Client: My target is the TGS domain-containing protein from an Alphaproteobacteria bacterium: MKDIGLNKTGINKLIREGYDLLKLETFFTSGPKESRAWTIKKNTPAPKAASIIHTDFEKNFIRAEAVTCEDFIKYGSAEKCKENGKLRIEGKDYVVKDGDVLYFRVNP

The starting minibinder is: QNLSPEEKMKRFIEIELFGAKKEEIAASWAAKQALKKGDAKSFSEAIEELKKSENPIFKENAPLAESLLDIIKANQ

Folding the sequences together gives this model.
Amino acid sequence: MKDIGLNKTGINKLIREGYDLLKLETFFTSGPKESRAWTIKKNTPAPKAASIIHTDFEKNFIRAEAVTCEDFIKYGSAEKCKENGKLRIEGKDYVVKDGDVLYFRVNP
Amino acid sequence: QNLSPEEKMKRFIEIELFGAKKEEIAASWAAKQALKKGDAKSFSEAIEELKKSENPIFKENAPLAESLLDIIKANQ
């Protein structure tokens, strides 16, 4: 009977609150060859999130094109999401949401 | 492994994927949402889907995922 140092109620709270205390979010990118998952801190604005992919993307940021992971799976692509009115255009102040599938438009 | 539940959770959430198929993204997202809720059934279903994957990232992390499932089950 060795719990991990907490009673059952404490462990339940640890699991639910532990996730929130990590303050981590996941966003995805999806290209023709592959999809990727990226980890960011909660409250990360879109240009900063883009910098995880490439350091120059923050300074060169124009916009993010965003769909939810649920819609991406449902419709099969960002293009199909757009056709169904699900693609969002987000600017510099957009705070990335957990589960966003993003495409960053940047200056050349 | 002797990682705390918090450390196991952090490692699982921080797993970055590359070379993934859409189905693997879907299952990874479902697993993270289930973990956030402490939902053992949904988590088990998602990690069983990920275990079908040939992607080495999922193969390397399957023991971690199973360990987290055991922790969630112990609290249900």
């Amino acid at each position: 009977m060795k719990d991990i140092g907490l009673n059952k109620t404490g462990i339940n709270k640890l699991i639910r609150e532990g996730y929130d205390l990590l303050k981590l979010e996941t966003f995805f990118t999806s290209g023709p060859k592959e999809s990727r998952a990226w980890t960011i801190k909660k409250n990360t604005p879109a240009p900063k999130a883009a910098s995880i992919i490439h350091t120059d993307f923050e300074k060169n940021f124009i916009r993010a094109e965003a769909v939810t992971c649920e819609d991406f799976i449902k419709y099969g692509s960002a293009e199909k999401c757009k056709e169904n009115g699900k693609l969002r255009i987000e600017g510099k102040d957009y705070v990335v949401k957990d589960g966003d599938v993003l495409y960053f438009r940047v200056n050349p | 492994q002797n990682l705390s539940p918090e450390e196991k959770m952090k490692r699982f959430i921080e797993i970055e994927l590359f070379g993934a198929k859409k189905e693997e993204i879907a299952a990874s997202w479902a697993a993270k949402q289930a973990l956030k809720k402490g939902d053992a059934k949904s988590f088990s279903e998602a990690i069983e889907e990920l275990k079908k994957s040939e992607n080495p990232i999922f193969k390397e992390n399957a023991p971690l995922a199973e360990s987290l499932l055991d922790i969630i089950k112990a609290n249900q």

Consultant: All structures and binding changes here are computer predictions, not laboratory measurements.

Client: I only have budget for improved binding. Does I to V at position 15, with K to E at position 22, qualify?

Consultant: It doesn't; predicted binding falls sharply, with no reliable placement on the target. The binder's loop residue I15 only grazes target T39, but K22, in helix 2, rests against target F72 and hydrogen-bonds to G76's backbone. Glutamate cannot donate that bond, though either mutation could be responsible.

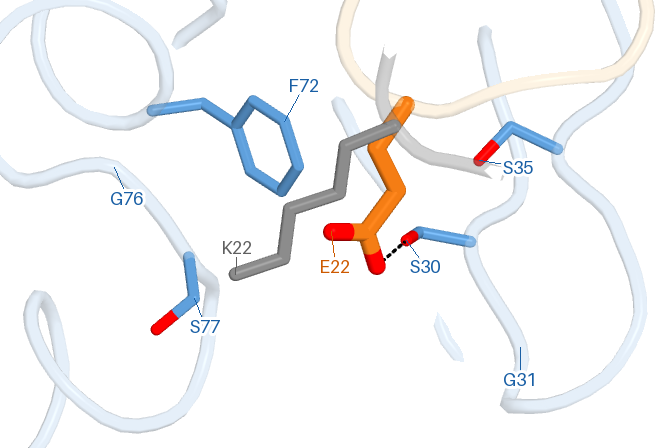
K to E at position 22 near target F72 and G76, with the old side chain gray, the new one orange and target residues blue. Only one of the repeated predictions is pictured each time, with dashes for its possible hydrogen bonds; the discussion ignores those that don't recur across predictions.

Client: Gain, loss or no change from I to M at position 25?

Consultant: A predicted gain. This helix 2 residue keeps its contacts with target F28 and S35 and adds F72, probably because methionine's longer, flexible chain reaches further across the aromatic patch. This candidate becomes the parent sequence.

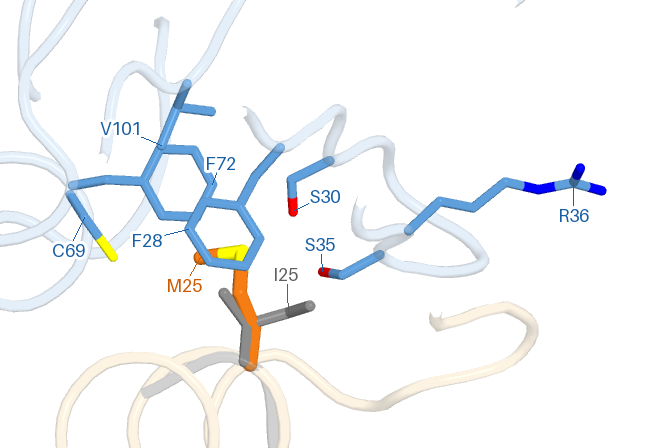
I to M at position 25, with target F28, S35 and F72.

Client: What are A to G at position 20 and W to L at position 29 likely to do to binding?

Consultant: Likely diminish it. In the binder's loop, A20 pairs backbones with target S35, which glycine scarcely contacts. In helix 2, W29 lies against target F28, C69, D98 and G99 and hydrogen-bonds to E70; leucine retains only F28 and G99. The binder also shifts, and the mutations' effects can't be separated.

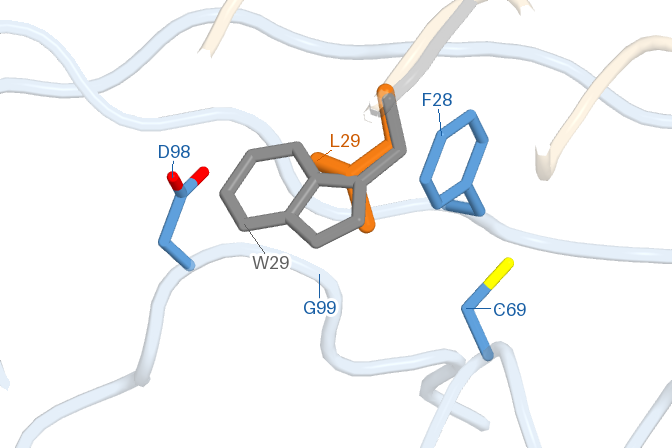
W to L at position 29 near target F28 and G99, with the old binder laid onto the new pose.

Client: What is the net effect of W to M at position 29 alone?

Consultant: A large predicted loss. Methionine picks up target T26 but gives up C69 and the E70 hydrogen bond. Like leucine, it lacks tryptophan's broad ring and hydrogen-bond donor, which this site seems to favor.

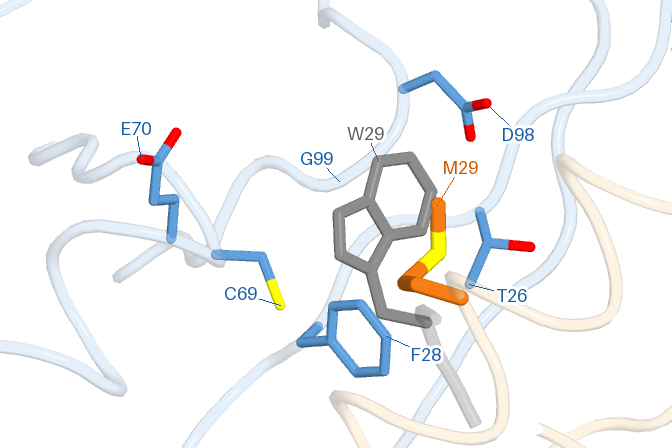
W to M at position 29, with target T26, C69 and E70.

Client: What do G to D at position 19 and A to N at position 20 do to the strength of the complex?

Consultant: Weaken it greatly, in the prediction. The binder's G19 makes a backbone hydrogen bond to target E34, whereas aspartate brings a like charge close to that glutamate. N20 keeps the S35 pairing and adds a bond to target R36's backbone, so repulsion is the likelier culprit.

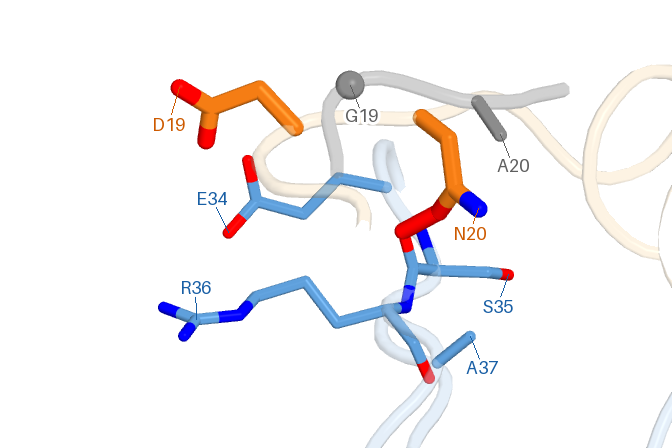
G to D at position 19 and A to N at position 20, beside target E34, S35 and R36.

Client: Would E to M at position 16, with F to L at position 18, earn a place in my budget?

Consultant: No; expected binding drops steeply, and no dependable pose emerges. The binder's E16 lies against target W38, and F18 against target R36. Removing a charge and an aromatic ring together may unsettle this loop.

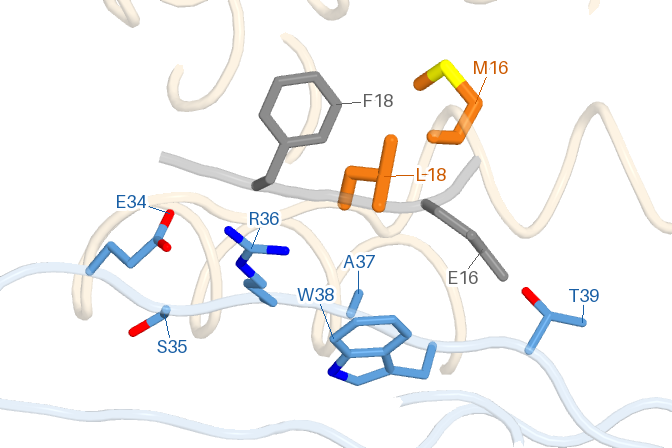
E to M at position 16 and F to L at position 18, laid onto the earlier pose near target W38 and R36.

Client: Gain or loss from A to L at position 26, with Q to Y at position 76?

Consultant: A large predicted loss. In helix 2, leucine touches target I73 just as alanine does, while binder position 76 makes no lasting contact either way. Contacts with target N12, I15 and L22 loosen elsewhere. Leucine's bulk may pry the partners apart, but that isn't isolated.

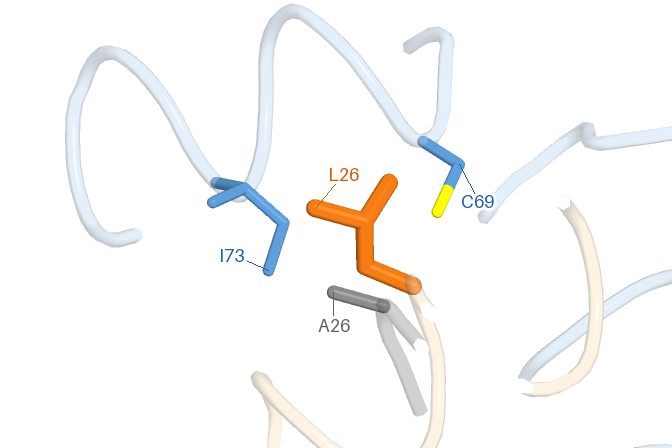
A to L at position 26, with target C69 and I73.

Client: What's likely with F to L at position 18 and A to N at position 74?

Consultant: Weaker predicted binding. Leucine still meets target R36, while binder position 74, in helix 4, loses its faint touch on target K8. The binder's L17 also loses its backbone bond to target A37, suggesting a disturbed loop.

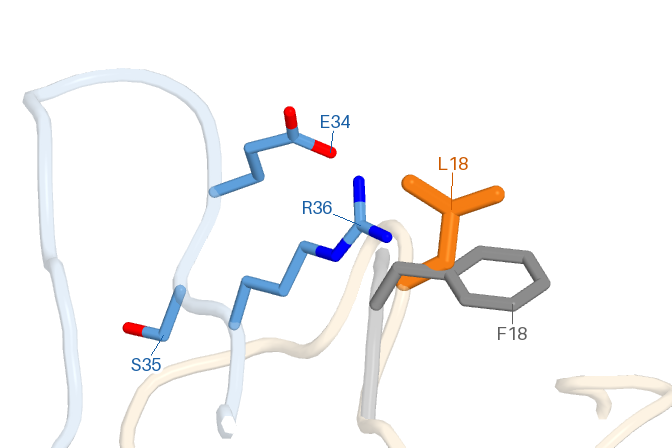
F to L at position 18, beside target E34, S35 and R36.

Client: What is the net effect of L to E at position 17 and F to V at position 18?

Consultant: A net loss in modelled binding. The new residues still touch target A37 and R36, respectively, but position 17's backbone bond to A37 disappears. Both candidates with a pose and no F18 lack that bond, hinting that the ring helps align the loop.

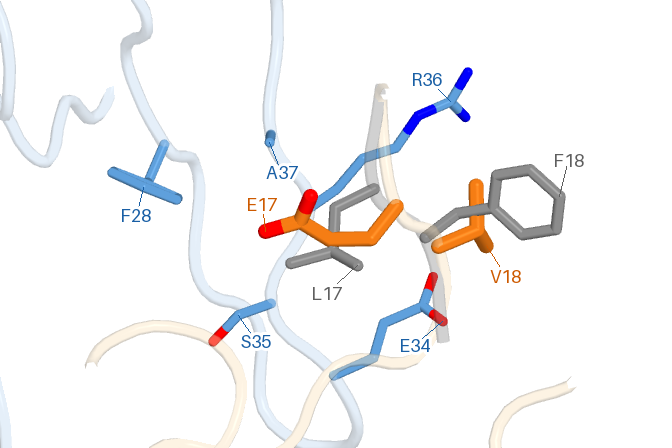
L to E at position 17 and F to V at position 18, near target R36 and A37.

Client: What does G to N at position 19 do to the complex?

Consultant: It is predicted to weaken it. The backbone bond to target E34 survives, so the contacts don't explain this. Perhaps the loop needs glycine's flexibility, which would fit the aspartate candidate too.

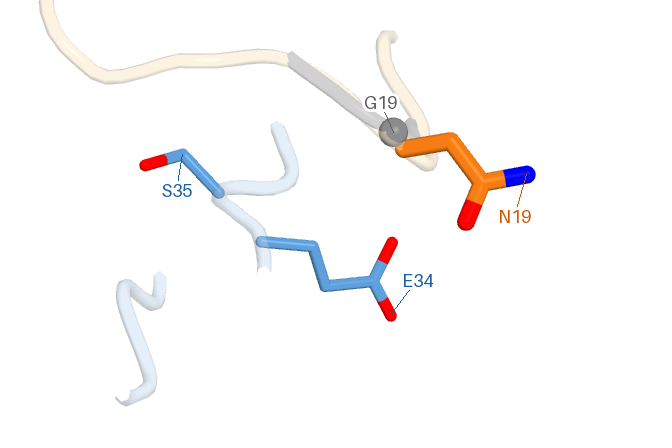
G to N at position 19, with target E34 and S35.

Client: Does L to Q at position 17, with K to Q at position 22, qualify for my budget?

Consultant: It doesn't; predicted binding is far lower, without a trustworthy pose. The glutamines replace a nonpolar contact with target A37 and the lysine reaching target F72 and G76. Either could matter.

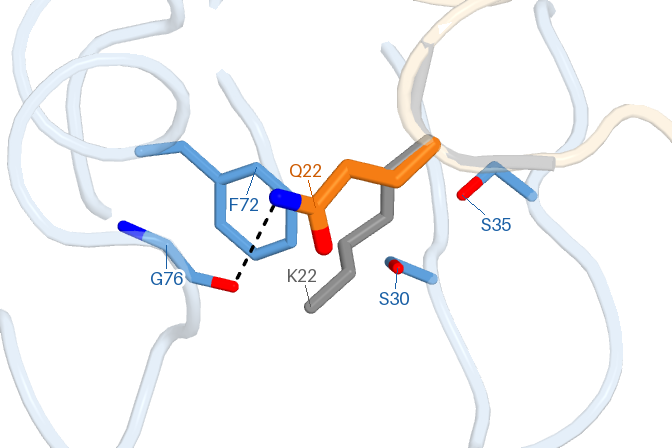
K to Q at position 22, near target F72 and G76.

Client: Gain or loss from E to S at position 14, with N to S at position 75?

Consultant: A computed gain. In helix 1, position 14 trades contact with target L24 for a backbone hydrogen bond to T39. In helix 4, S75 stays against target I11 and N12 but loses asparagine's bond to N12's backbone. Smaller side chains may allow closer seating, though neither earns the credit alone. Both enter the parent sequence.

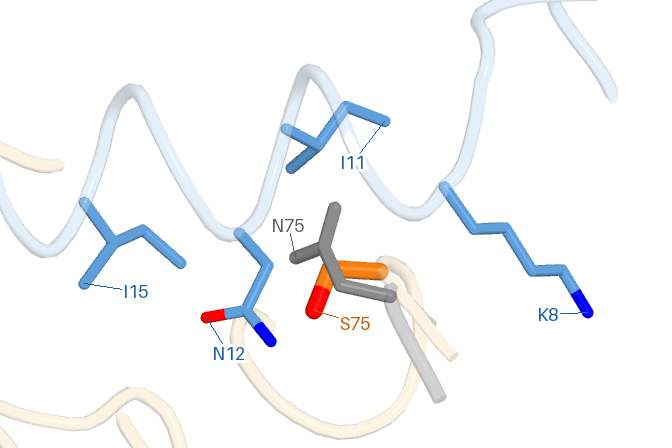
N to S at position 75, with target I11 and N12.

Client: What's K to R at position 36 likely to do?

Consultant: Likely enhance binding. This helix 2 residue still leans on target Y19 and now forms salt bridges with target D20 and D98. Arginine's broad charged tip plausibly spans these acids better than lysine's. The mutation carries forward.

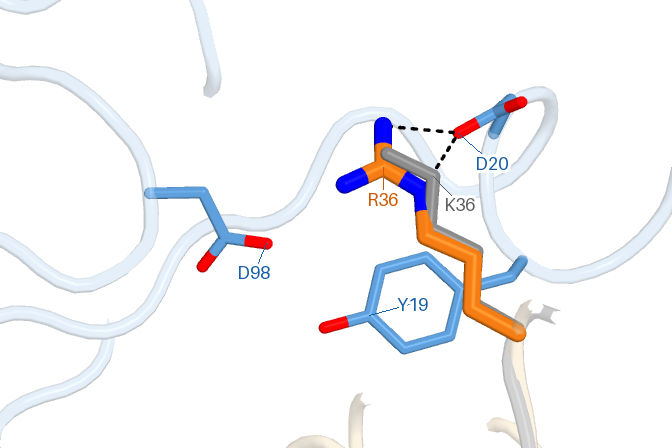
K to R at position 36, with target Y19, D20 and D98.

Client: What is the net effect of K to Y at position 21 and K to V at position 22?

Consultant: A heavy predicted loss, with no credible pose. The binder's K21 merely brushes target S35, whereas valine lacks K22's reach and its donor for target G76. Every candidate replacing K22 fares this way, which implicates it, though each carries another mutation.

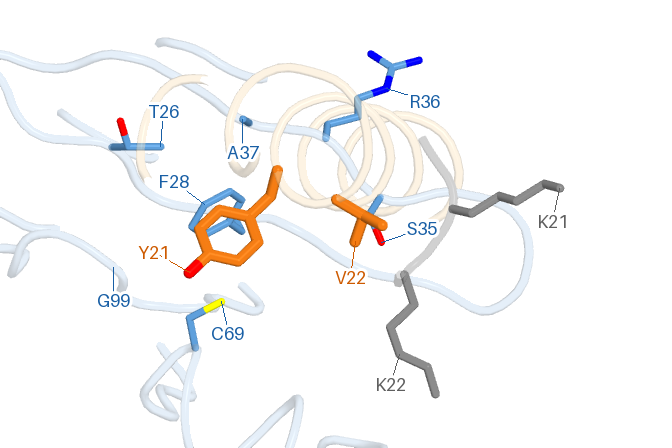
K to Y at position 21 and K to V at position 22, laid onto the earlier pose near target F28 and S35.

Client: What does I to S at position 15 do to the complex?

Consultant: Weakens it severely, by prediction. Only a glancing contact with target T39 goes directly, but binder E16 also leaves target W38 and T39, and binder R36 loses target D20. Isoleucine may brace the loop from within, consistent with the earlier valine candidate.

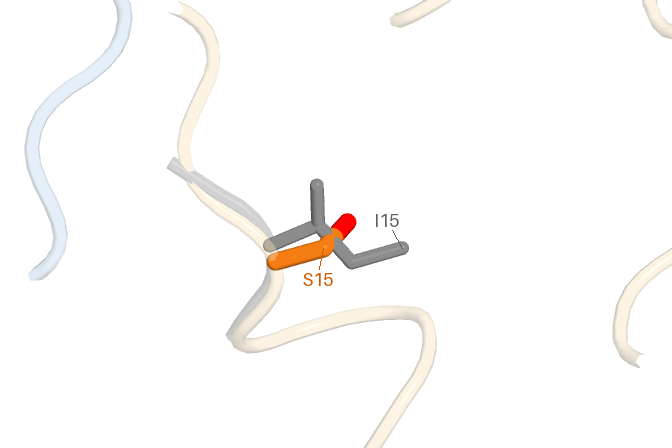
I to S at position 15, with no target residue close enough to be drawn.

Client: Is E to L at position 6, with S to Y at position 28, worth my budget?

Consultant: It is; predicted binding rises. In helix 1, position 6 moves from target L14 to G18 and L22. In helix 2, tyrosine reaches target F28, where serine has no stable contact. Added nonpolar contact plausibly outweighs binder R36's lost bridge to target D98, though the credit can't be divided. Both are kept.

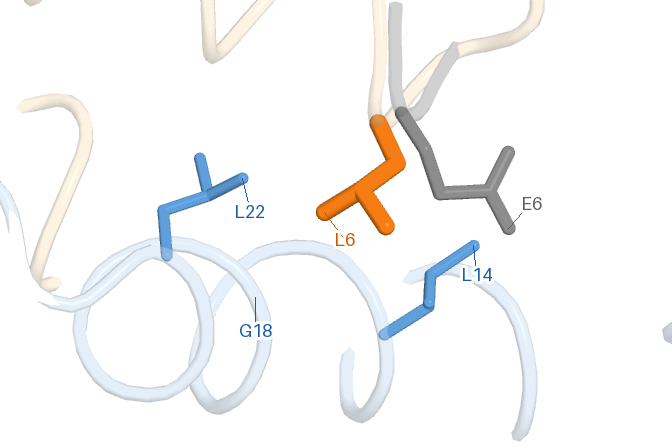
E to L at position 6, with target L14, G18 and L22.

Client: Which design is best overall?

Consultant: That last candidate, whose modelled interface is confident and far better than the starting one: QNLSPLEKMKRFISIELFGAKKEEMAAYWAAKQALRKGDAKSFSEAIEELKKSENPIFKENAPLAESLLDIIKASQ

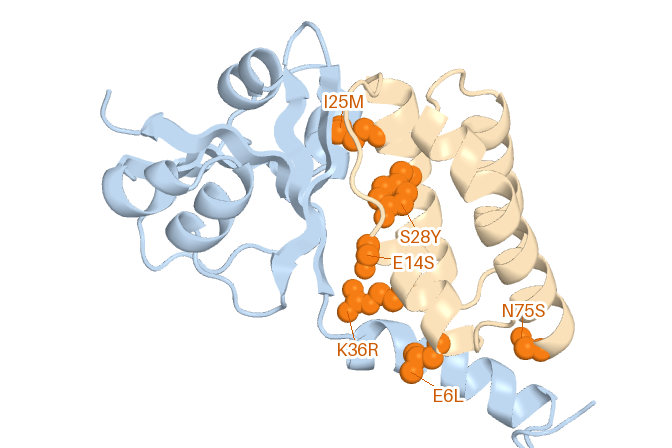
The whole final complex, with the target pale blue, the binder pale orange and side chains differing from the start as orange spheres.

Client: So what does this target want from a binder?

Consultant: The predictions favor nonpolar binder residues L6, M9 and I13 against the target helix around Y19 and L22. They favor a loop bonding along the target strand from E34 to T39, with I15 and G19 preserved, and probably E16 through F18 and A20 too.

In helix 2, they favor long, flexible M25 and aromatic W29 around target F28, and arginine at position 36 near target D20. K22 and a small A26 look worth keeping, while S14, Y28 and S75 have support only from paired mutations.

Avoid replacing W29 with a smaller aliphatic residue, putting negative charge beside target E34, or assuming that a residue with little target contact, like binder I15, is free to change.